Mutating a minibinder against a Polaribacter DUF1569 protein

The target, a DUF1569 domain-containing protein from Polaribacter: MDKEFGIIRECITHQEKENLKISKANVGWHLDHSLKVVNNVLESLKNSNSDDYKKNFNGMRLFAFTMGFFPRGKAKAPKRVLPPEVLLKEDIENQLEKAIRNFETIDSLKENQFFTHPVFQQLNKKQTIKFLRLHTNHHLKIVRDIVR

The starting design, a 93-residue minibinder: DFEDFTFEEFEEMLIEFVSGMSAEELYKLLERMVENYIKYSDGDEESAIKLLEKLKKRRKNESPGEEVKAIKLLMLFVNGASVEELKKFLEEN

The site is largely hydrophobic. Binder helices 1, 2 and 4 gather around the target's Phe57, Met60, Leu62, Phe63, Thr66 and Met67, while the binder's N-terminal loop reaches toward the target's Phe120 and histidines 33, 135 and 139. All structures and outcomes here are model predictions, untested by experiment. Each step mutates the working design, the best one so far.

1. F5I, E9Y and V83E alter the binder's N-terminal loop, helix 1 and helix 5. Phe5 lies against target Phe70, Pro71 and Phe120, Glu9 hydrogen-bonds to the target backbone at Lys74 and Ala75, and Val83 meets target Phe57. The prediction is essentially unchanged, and the starting design stays. Ile5 keeps only Pro71, Tyr9 rests on target Arg72 and Gly73, and Glu83 still meets Phe57, so the lost contacts seem dispensable or compensated.

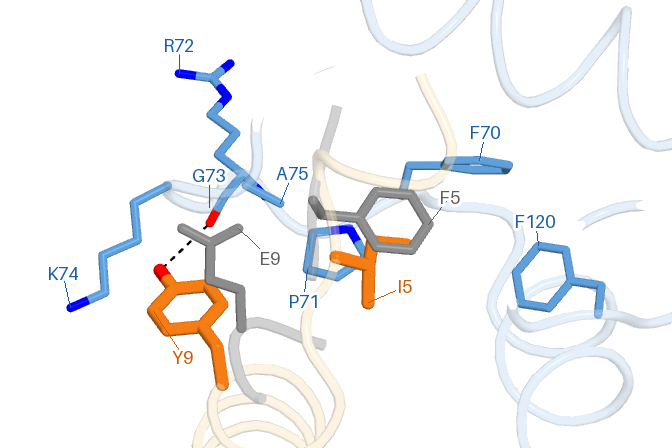
F5I and E9Y near target Phe70, Pro71, Gly73 and Phe120, with old side chains gray, new ones orange and target residues blue. These views use one predicted model apiece and draw its polar contacts as dashes; only those that persist from model to model count as bonds in the text.

2. F2L replaces a loop phenylalanine that touches target Val41 and Phe115. The variant comes out level in the prediction and is not kept. Leu2 holds both contacts and adds the target's Asn40, suggesting that an aliphatic side chain serves as well as a ring.

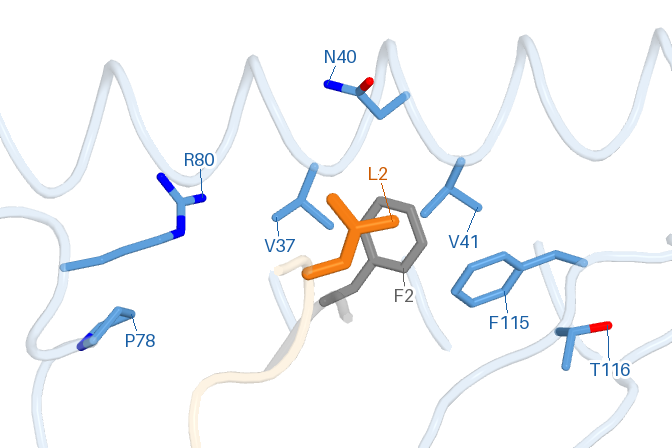
F2L near target Asn40, Val41 and Phe115.

3. F17Y adds a hydroxyl to a helix 1 ring lying against target Met67 and Phe69. This is predicted to stabilize the complex, and the variant becomes the working design. Tyr17 keeps both partners and also reaches target Phe63, while binder Phe7 picks up target Val119. Tyrosine may suit the margin of this hydrophobic patch, where its hydroxyl could remain in water.

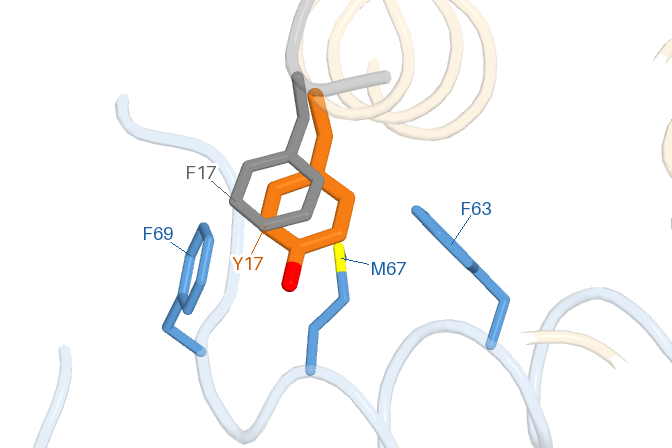
F17Y with target Phe63, Met67 and Phe69.

4. E16D shortens a helix 1 glutamate that has no lasting contact with the target. The variant is predicted to bind more weakly and is dropped. Asp16 makes no contact either. Binder Tyr17 loses target Phe63, and binder Asp4 trades contact with target His135 for a hydrogen bond to His139. Aspartate's lower helix propensity may be responsible.

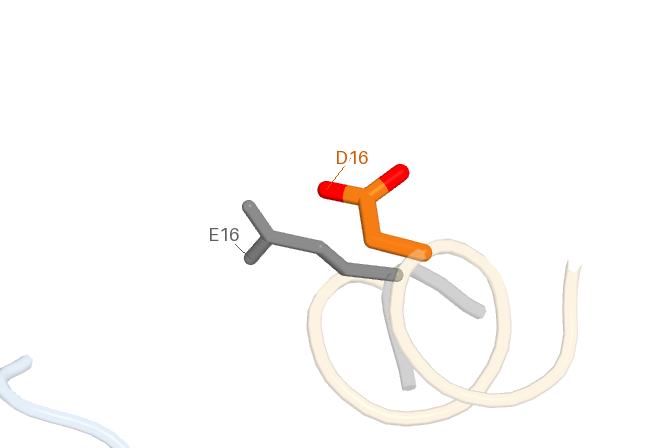
E16D, with no target residue near enough to draw.

5. F2L is tried again, now alongside Tyr17, with Phe2 still against target Val41 and Phe115. The model finds no real difference, so the working design stands. Leu2 retains only Phe115, implying that the Val41 contact matters little.

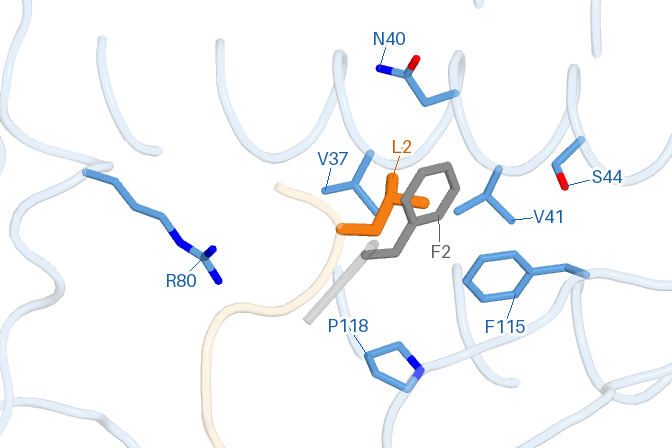
F2L beside target Val41 and Phe115.

6. F2L is combined with L14V in helix 1 and Y40N in helix 2. Phe2 touches target Val41 and Phe115, Leu14 touches target Phe63, and Tyr40 touches target Lys126. The variant is predicted to bind more tightly, and all three mutations join F17Y in the working design. The binder shifts: Leu2 only grazes target Pro118, Val14 keeps Phe63, and the binder's Asn40 makes a backbone hydrogen bond with target Lys55. Binder Phe5 leaves target Pro71 for His117, Val119 and Phe120, and Tyr17 loses Phe63. Since F2L alone makes little difference, the smaller residues at 14 and 40 may permit the new fit, but their shares cannot be separated.

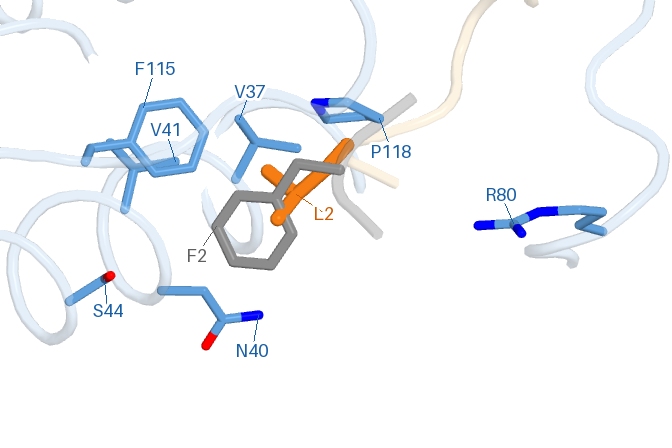
F2L near target Val41, Phe115 and Pro118.

7. D1Y, F5L and F7L remodel the binder's N-terminus. Asp1 brushes target Trp29, His33, Val37 and His135, Phe5 sits against target His117, Val119 and Phe120, and Phe7 meets target Met60. The set comes out behind in the prediction and is discarded. Tyr1 engages target Trp29, Ala77 and His139, and Leu7 keeps Met60, but Leu5 moves to target Ala75. Vacating the Phe120 patch plausibly costs more than Tyr1 adds.

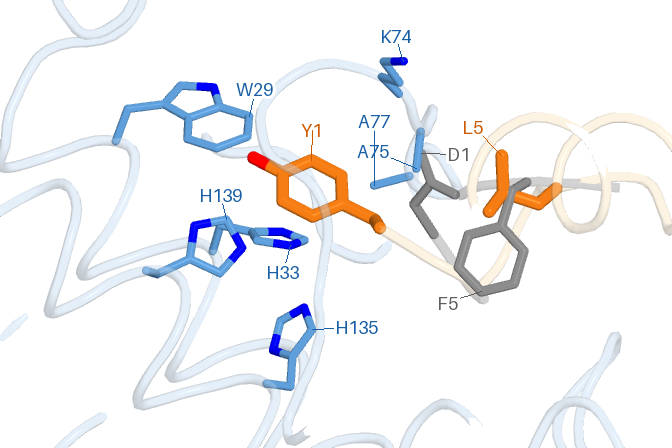
D1Y and F5L near target Trp29, Ala75 and His139, with the old binder laid onto the new pose.

8. D1S, F7P and F77L change the loosely held Asp1, the Phe7 on target Met60, and Phe77 in helix 4, which covers target Phe57 and Leu62. Predicted binding hardly moves, and none is kept. Ser1 skims target His33, Pro7 touches Met60 and target Val119, and Leu77 keeps only Leu62. Neither ring appears essential, and proline probably fits because position 7 begins a helix.

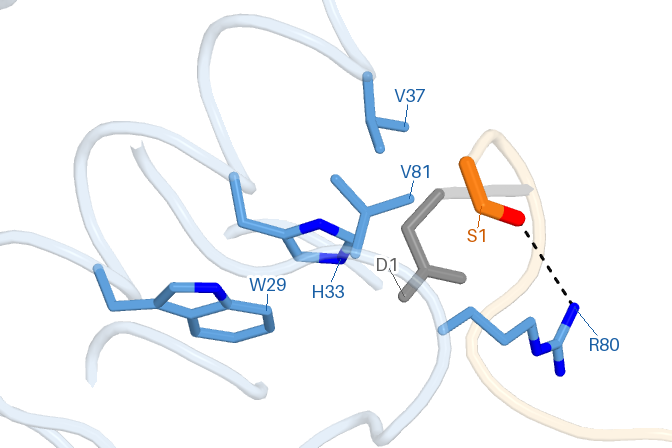
D1S near target Trp29, His33 and Val37.

9. L29M alters a helix 2 residue on target Met67. D42N and G80R alter loop residues, with Asp42 resting on target Phe57 and Gly80 just reaching it. By the model, this variant is far less likely to bind, and it is set aside. Met29 adds target Phe63, but the binder shifts, both loop positions leave Phe57, and binder Asn40 loses its hydrogen bond with target Lys55. Arginine may strain a turn suited to glycine, though no mutation is isolated.

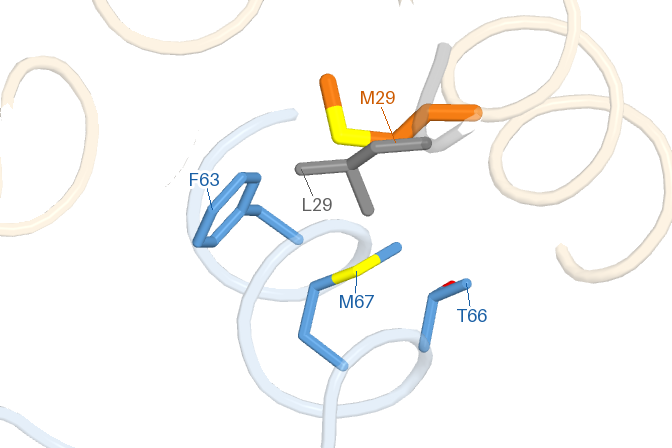
L29M with target Phe63, Thr66 and Met67.

10. D1S, E3A and F7A trim the lightly engaged Asp1, the uninvolved Glu3, and the Phe7 on target Met60. The result is a predicted tie, leaving the working design as it is. Ser1 brushes target His33, Ala3 meets target Pro118, and Ala7 still touches Met60. Position 7 again seems to need little bulk.

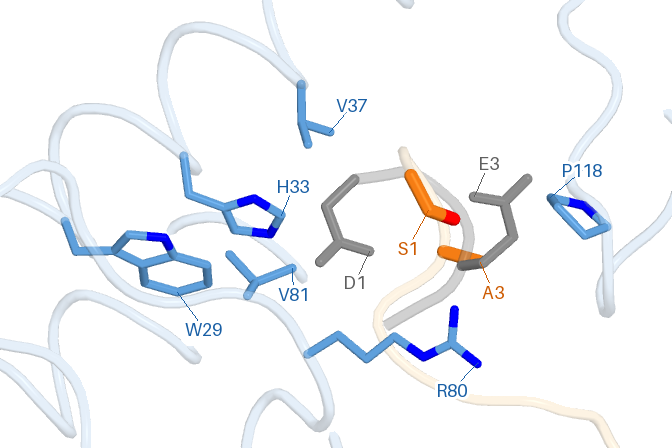
D1S and E3A near target His33, Val37 and Pro118.

11. F7I, V18Y and F77V change binder residues that contact target Met60, Phe63, and the Phe57 and Leu62 pair, respectively. They are predicted to destabilize the complex greatly and are not adopted. Ile7 keeps Met60, but Tyr18 has no stable target partner, Val77 only grazes the surface, and the Lys55 hydrogen bond disappears. Tyrosine may be too large for position 18, or valine too short for position 77.

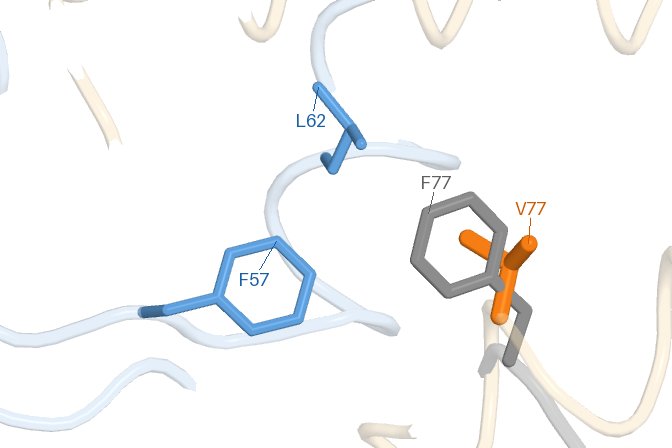
F77V beside target Phe57 and Leu62.

12. E3A and S19E change binder residues that do not engage the target, while L29I changes the helix 2 leucine on target Met67. The prediction stays about even, and the working design is retained. Ala3 meets target Pro118, Glu19 brushes target Lys74, and Ile29 touches target Phe63 as well as Met67. Binder Met13 loses target Gly73 and binder Val18 loses Phe63, so gains and losses may cancel.

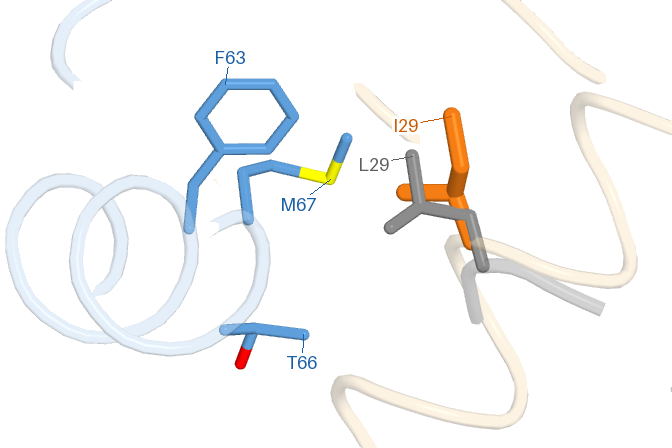
L29I with target Phe63, Thr66 and Met67.

13. L55A shortens a leucine in binder helix 3, outside the interface. It is expected neither to help nor to hurt, and is not carried forward. Ala55 also makes no target contact, which fits the lack of effect.

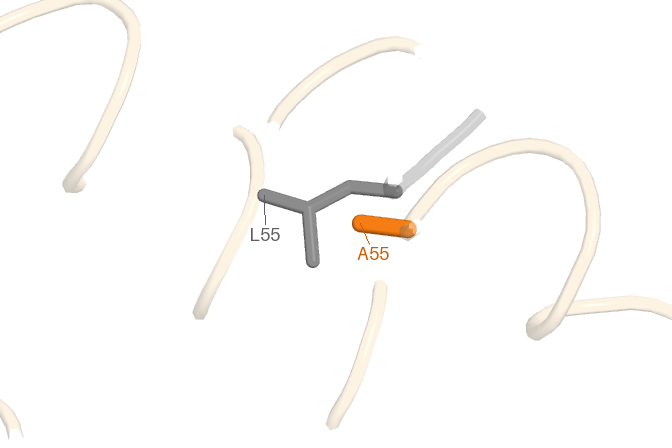
L55A, with no target residue within drawing range.

14. F7Y, M33L and F77Y are conservative substitutions in helices 1, 2 and 4. Phe7 meets target Met60, Met33 spans target Leu62, Phe63 and Thr66, and Phe77 covers target Phe57 and Leu62. The variant falls far behind in the prediction and is dropped. Tyr7 adds target Val119 and Tyr77 adds target Gly59, but Leu33 loses Leu62, and the Lys55 hydrogen bond breaks. Branched leucine may fit less well than flexible methionine, or a new hydroxyl may be buried unpaired.

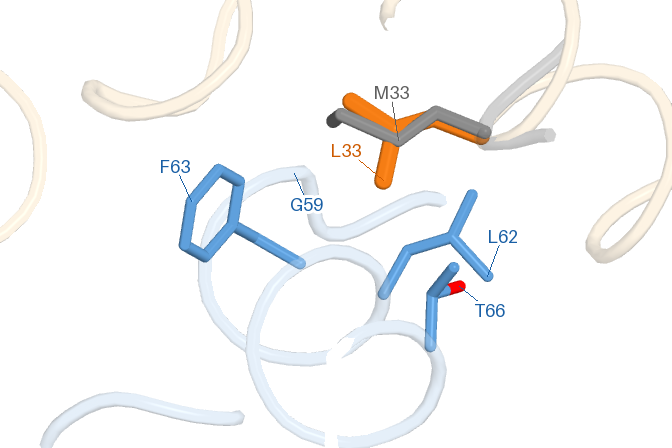
M33L among target Gly59, Leu62, Phe63 and Thr66.

15. F5M, E16K and Y37A replace the loop ring on target His117, Val119 and Phe120, a glutamate that skims target Gly73 and Lys74, and a helix 2 ring on target Phe57 and Leu62. The combination is expected to hurt and is not kept. The binder shifts, Met5 moves to target Pro71, Arg72 and Gly73, Lys16 has no partner, and Ala37 keeps both neighbors. Binder Asp42 gains a salt bridge with target Arg61, which apparently cannot offset losing the Phe120 patch at position 5 and the Lys55 hydrogen bond.

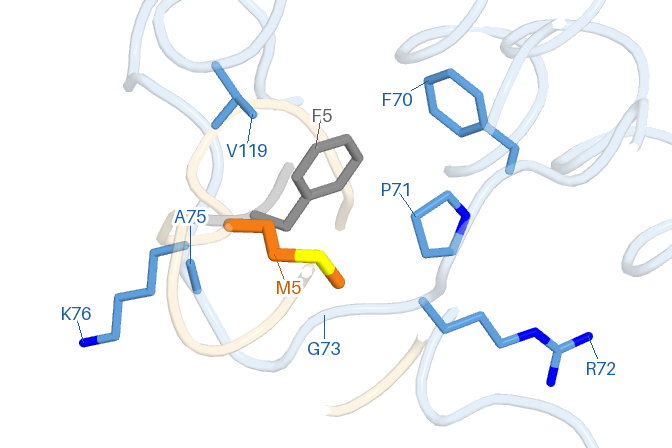
F5M near target Pro71, Arg72, Gly73 and Val119.

16. D1S, L2Y and E3A rewrite the binder's tip, where Asp1 and Leu2 touch the target only lightly and Glu3 makes no lasting contact. Predicted binding is much the same, so the working design stays. Tyr2 meets the target's Val37, Ser1 and Ala3 reach target Pro118, and binder Glu12 forms a salt bridge with target Lys76. Binder Phe5 loses target His117. The tip is probably too mobile for its contacts to count for much.

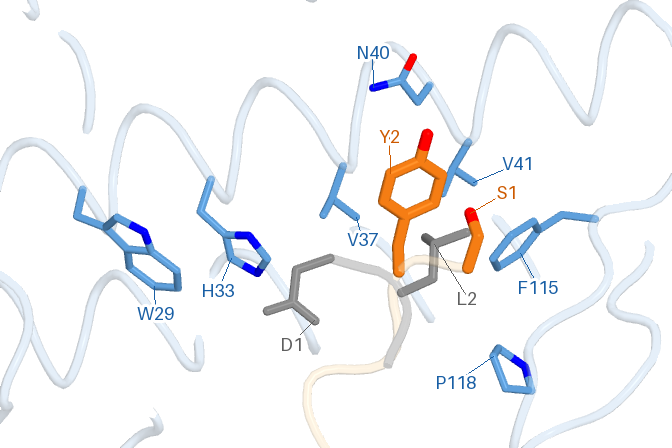
L2Y and D1S near target His33, Val37 and Pro118.

17. D1K, F5Y and T6V change the loosely placed Asp1, the Phe5 on target His117, Val119 and Phe120, and Thr6, which grazes Val119. The variant is predicted to bind more weakly and is discarded. The binder shifts, Lys1 and Tyr5 find no stable partners, and Val6 only brushes target Lys74. The hydroxyl may not suit Phe5's patch, or valine may remove a threonine cap from helix 1.

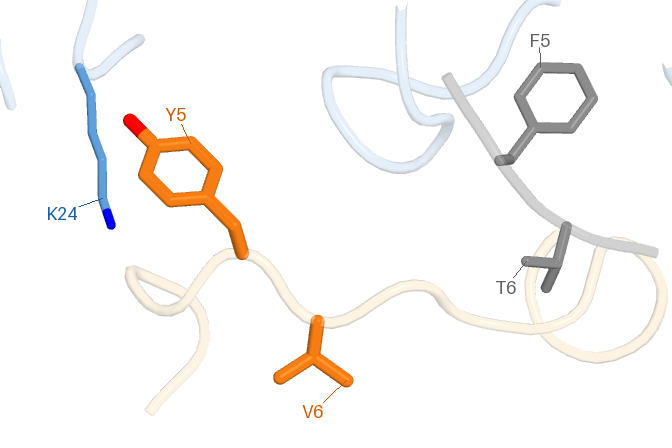
F5Y and T6V with target Lys24, the old binder laid onto the new pose.

18. E9Q changes a helix 1 residue now free of the target, while Y37H and F77R replace the rings on target Phe57 and Leu62. These mutations are predicted to destabilize the complex and are not adopted. Gln9 skims target Lys76, and His37 and Arg77 keep Phe57 but both lose Leu62. Binder Asp42 exchanges Phe57 for a salt bridge with target Lys55. Polar side chains probably cover this hydrophobic pair poorly.

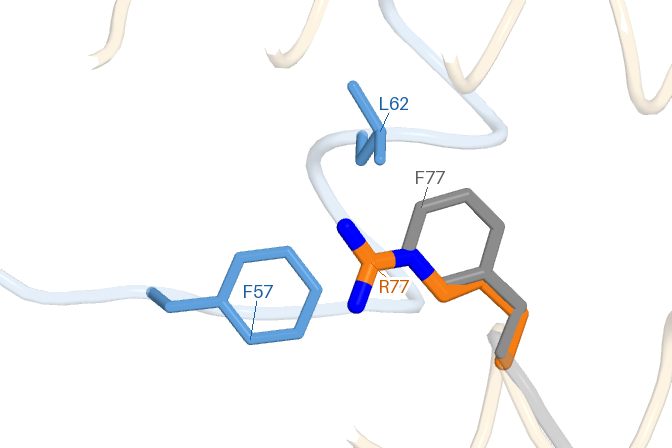
F77R beside target Phe57 and Leu62.

The best design overall comes from step 6 and carries F2L, L14V, F17Y and Y40N. It comes out far ahead of the start in the prediction, with a confidently modelled interface.

Its sequence: DLEDFTFEEFEEMVIEYVSGMSAEELYKLLERMVENYIKNSDGDEESAIKLLEKLKKRRKNESPGEEVKAIKLLMLFVNGASVEELKKFLEEN

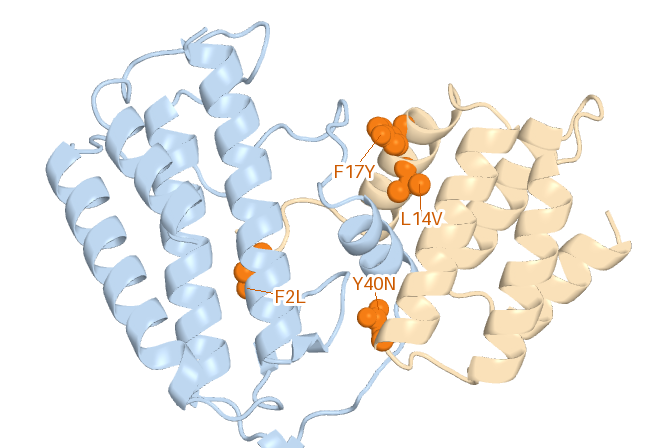
The final complex, with the target pale blue, the binder pale orange and the side chains that differ from the start as orange spheres.

The predictions favor close hydrophobic cover of the target's Phe57 to Met67 stretch. Binder Phe10, Val14, Val18, Met33, Leu74 and Val78 surround target Phe63, and tyrosine is preferred to phenylalanine at binder position 17, beside target Met67 and Phe69. Target Phe57 and Leu62 appear to want a ring such as binder Tyr37 and a sizeable nonpolar side chain, phenylalanine or leucine, at binder position 77. In the final pose, binder Phe5 is favored against target His117, Val119 and Phe120.

Hydrogen bonds border this core, linking binder Asp4 to target His33 and His135, binder Arg32 and Asn36 to target Thr66, and binder Asn40 to target Lys55. The last is missing from every variant with a large predicted loss. Binder positions 1 to 3 and 7 accept varied side chains.

The predictions argue against aspartate at binder position 16. Less certainly, because these mutations come in groups, they also disfavor replacing Phe5, Met33 or Gly80, enlarging Val18, putting small or polar residues at 37 and 77, and trading hydrophobic contact for peripheral salt bridges.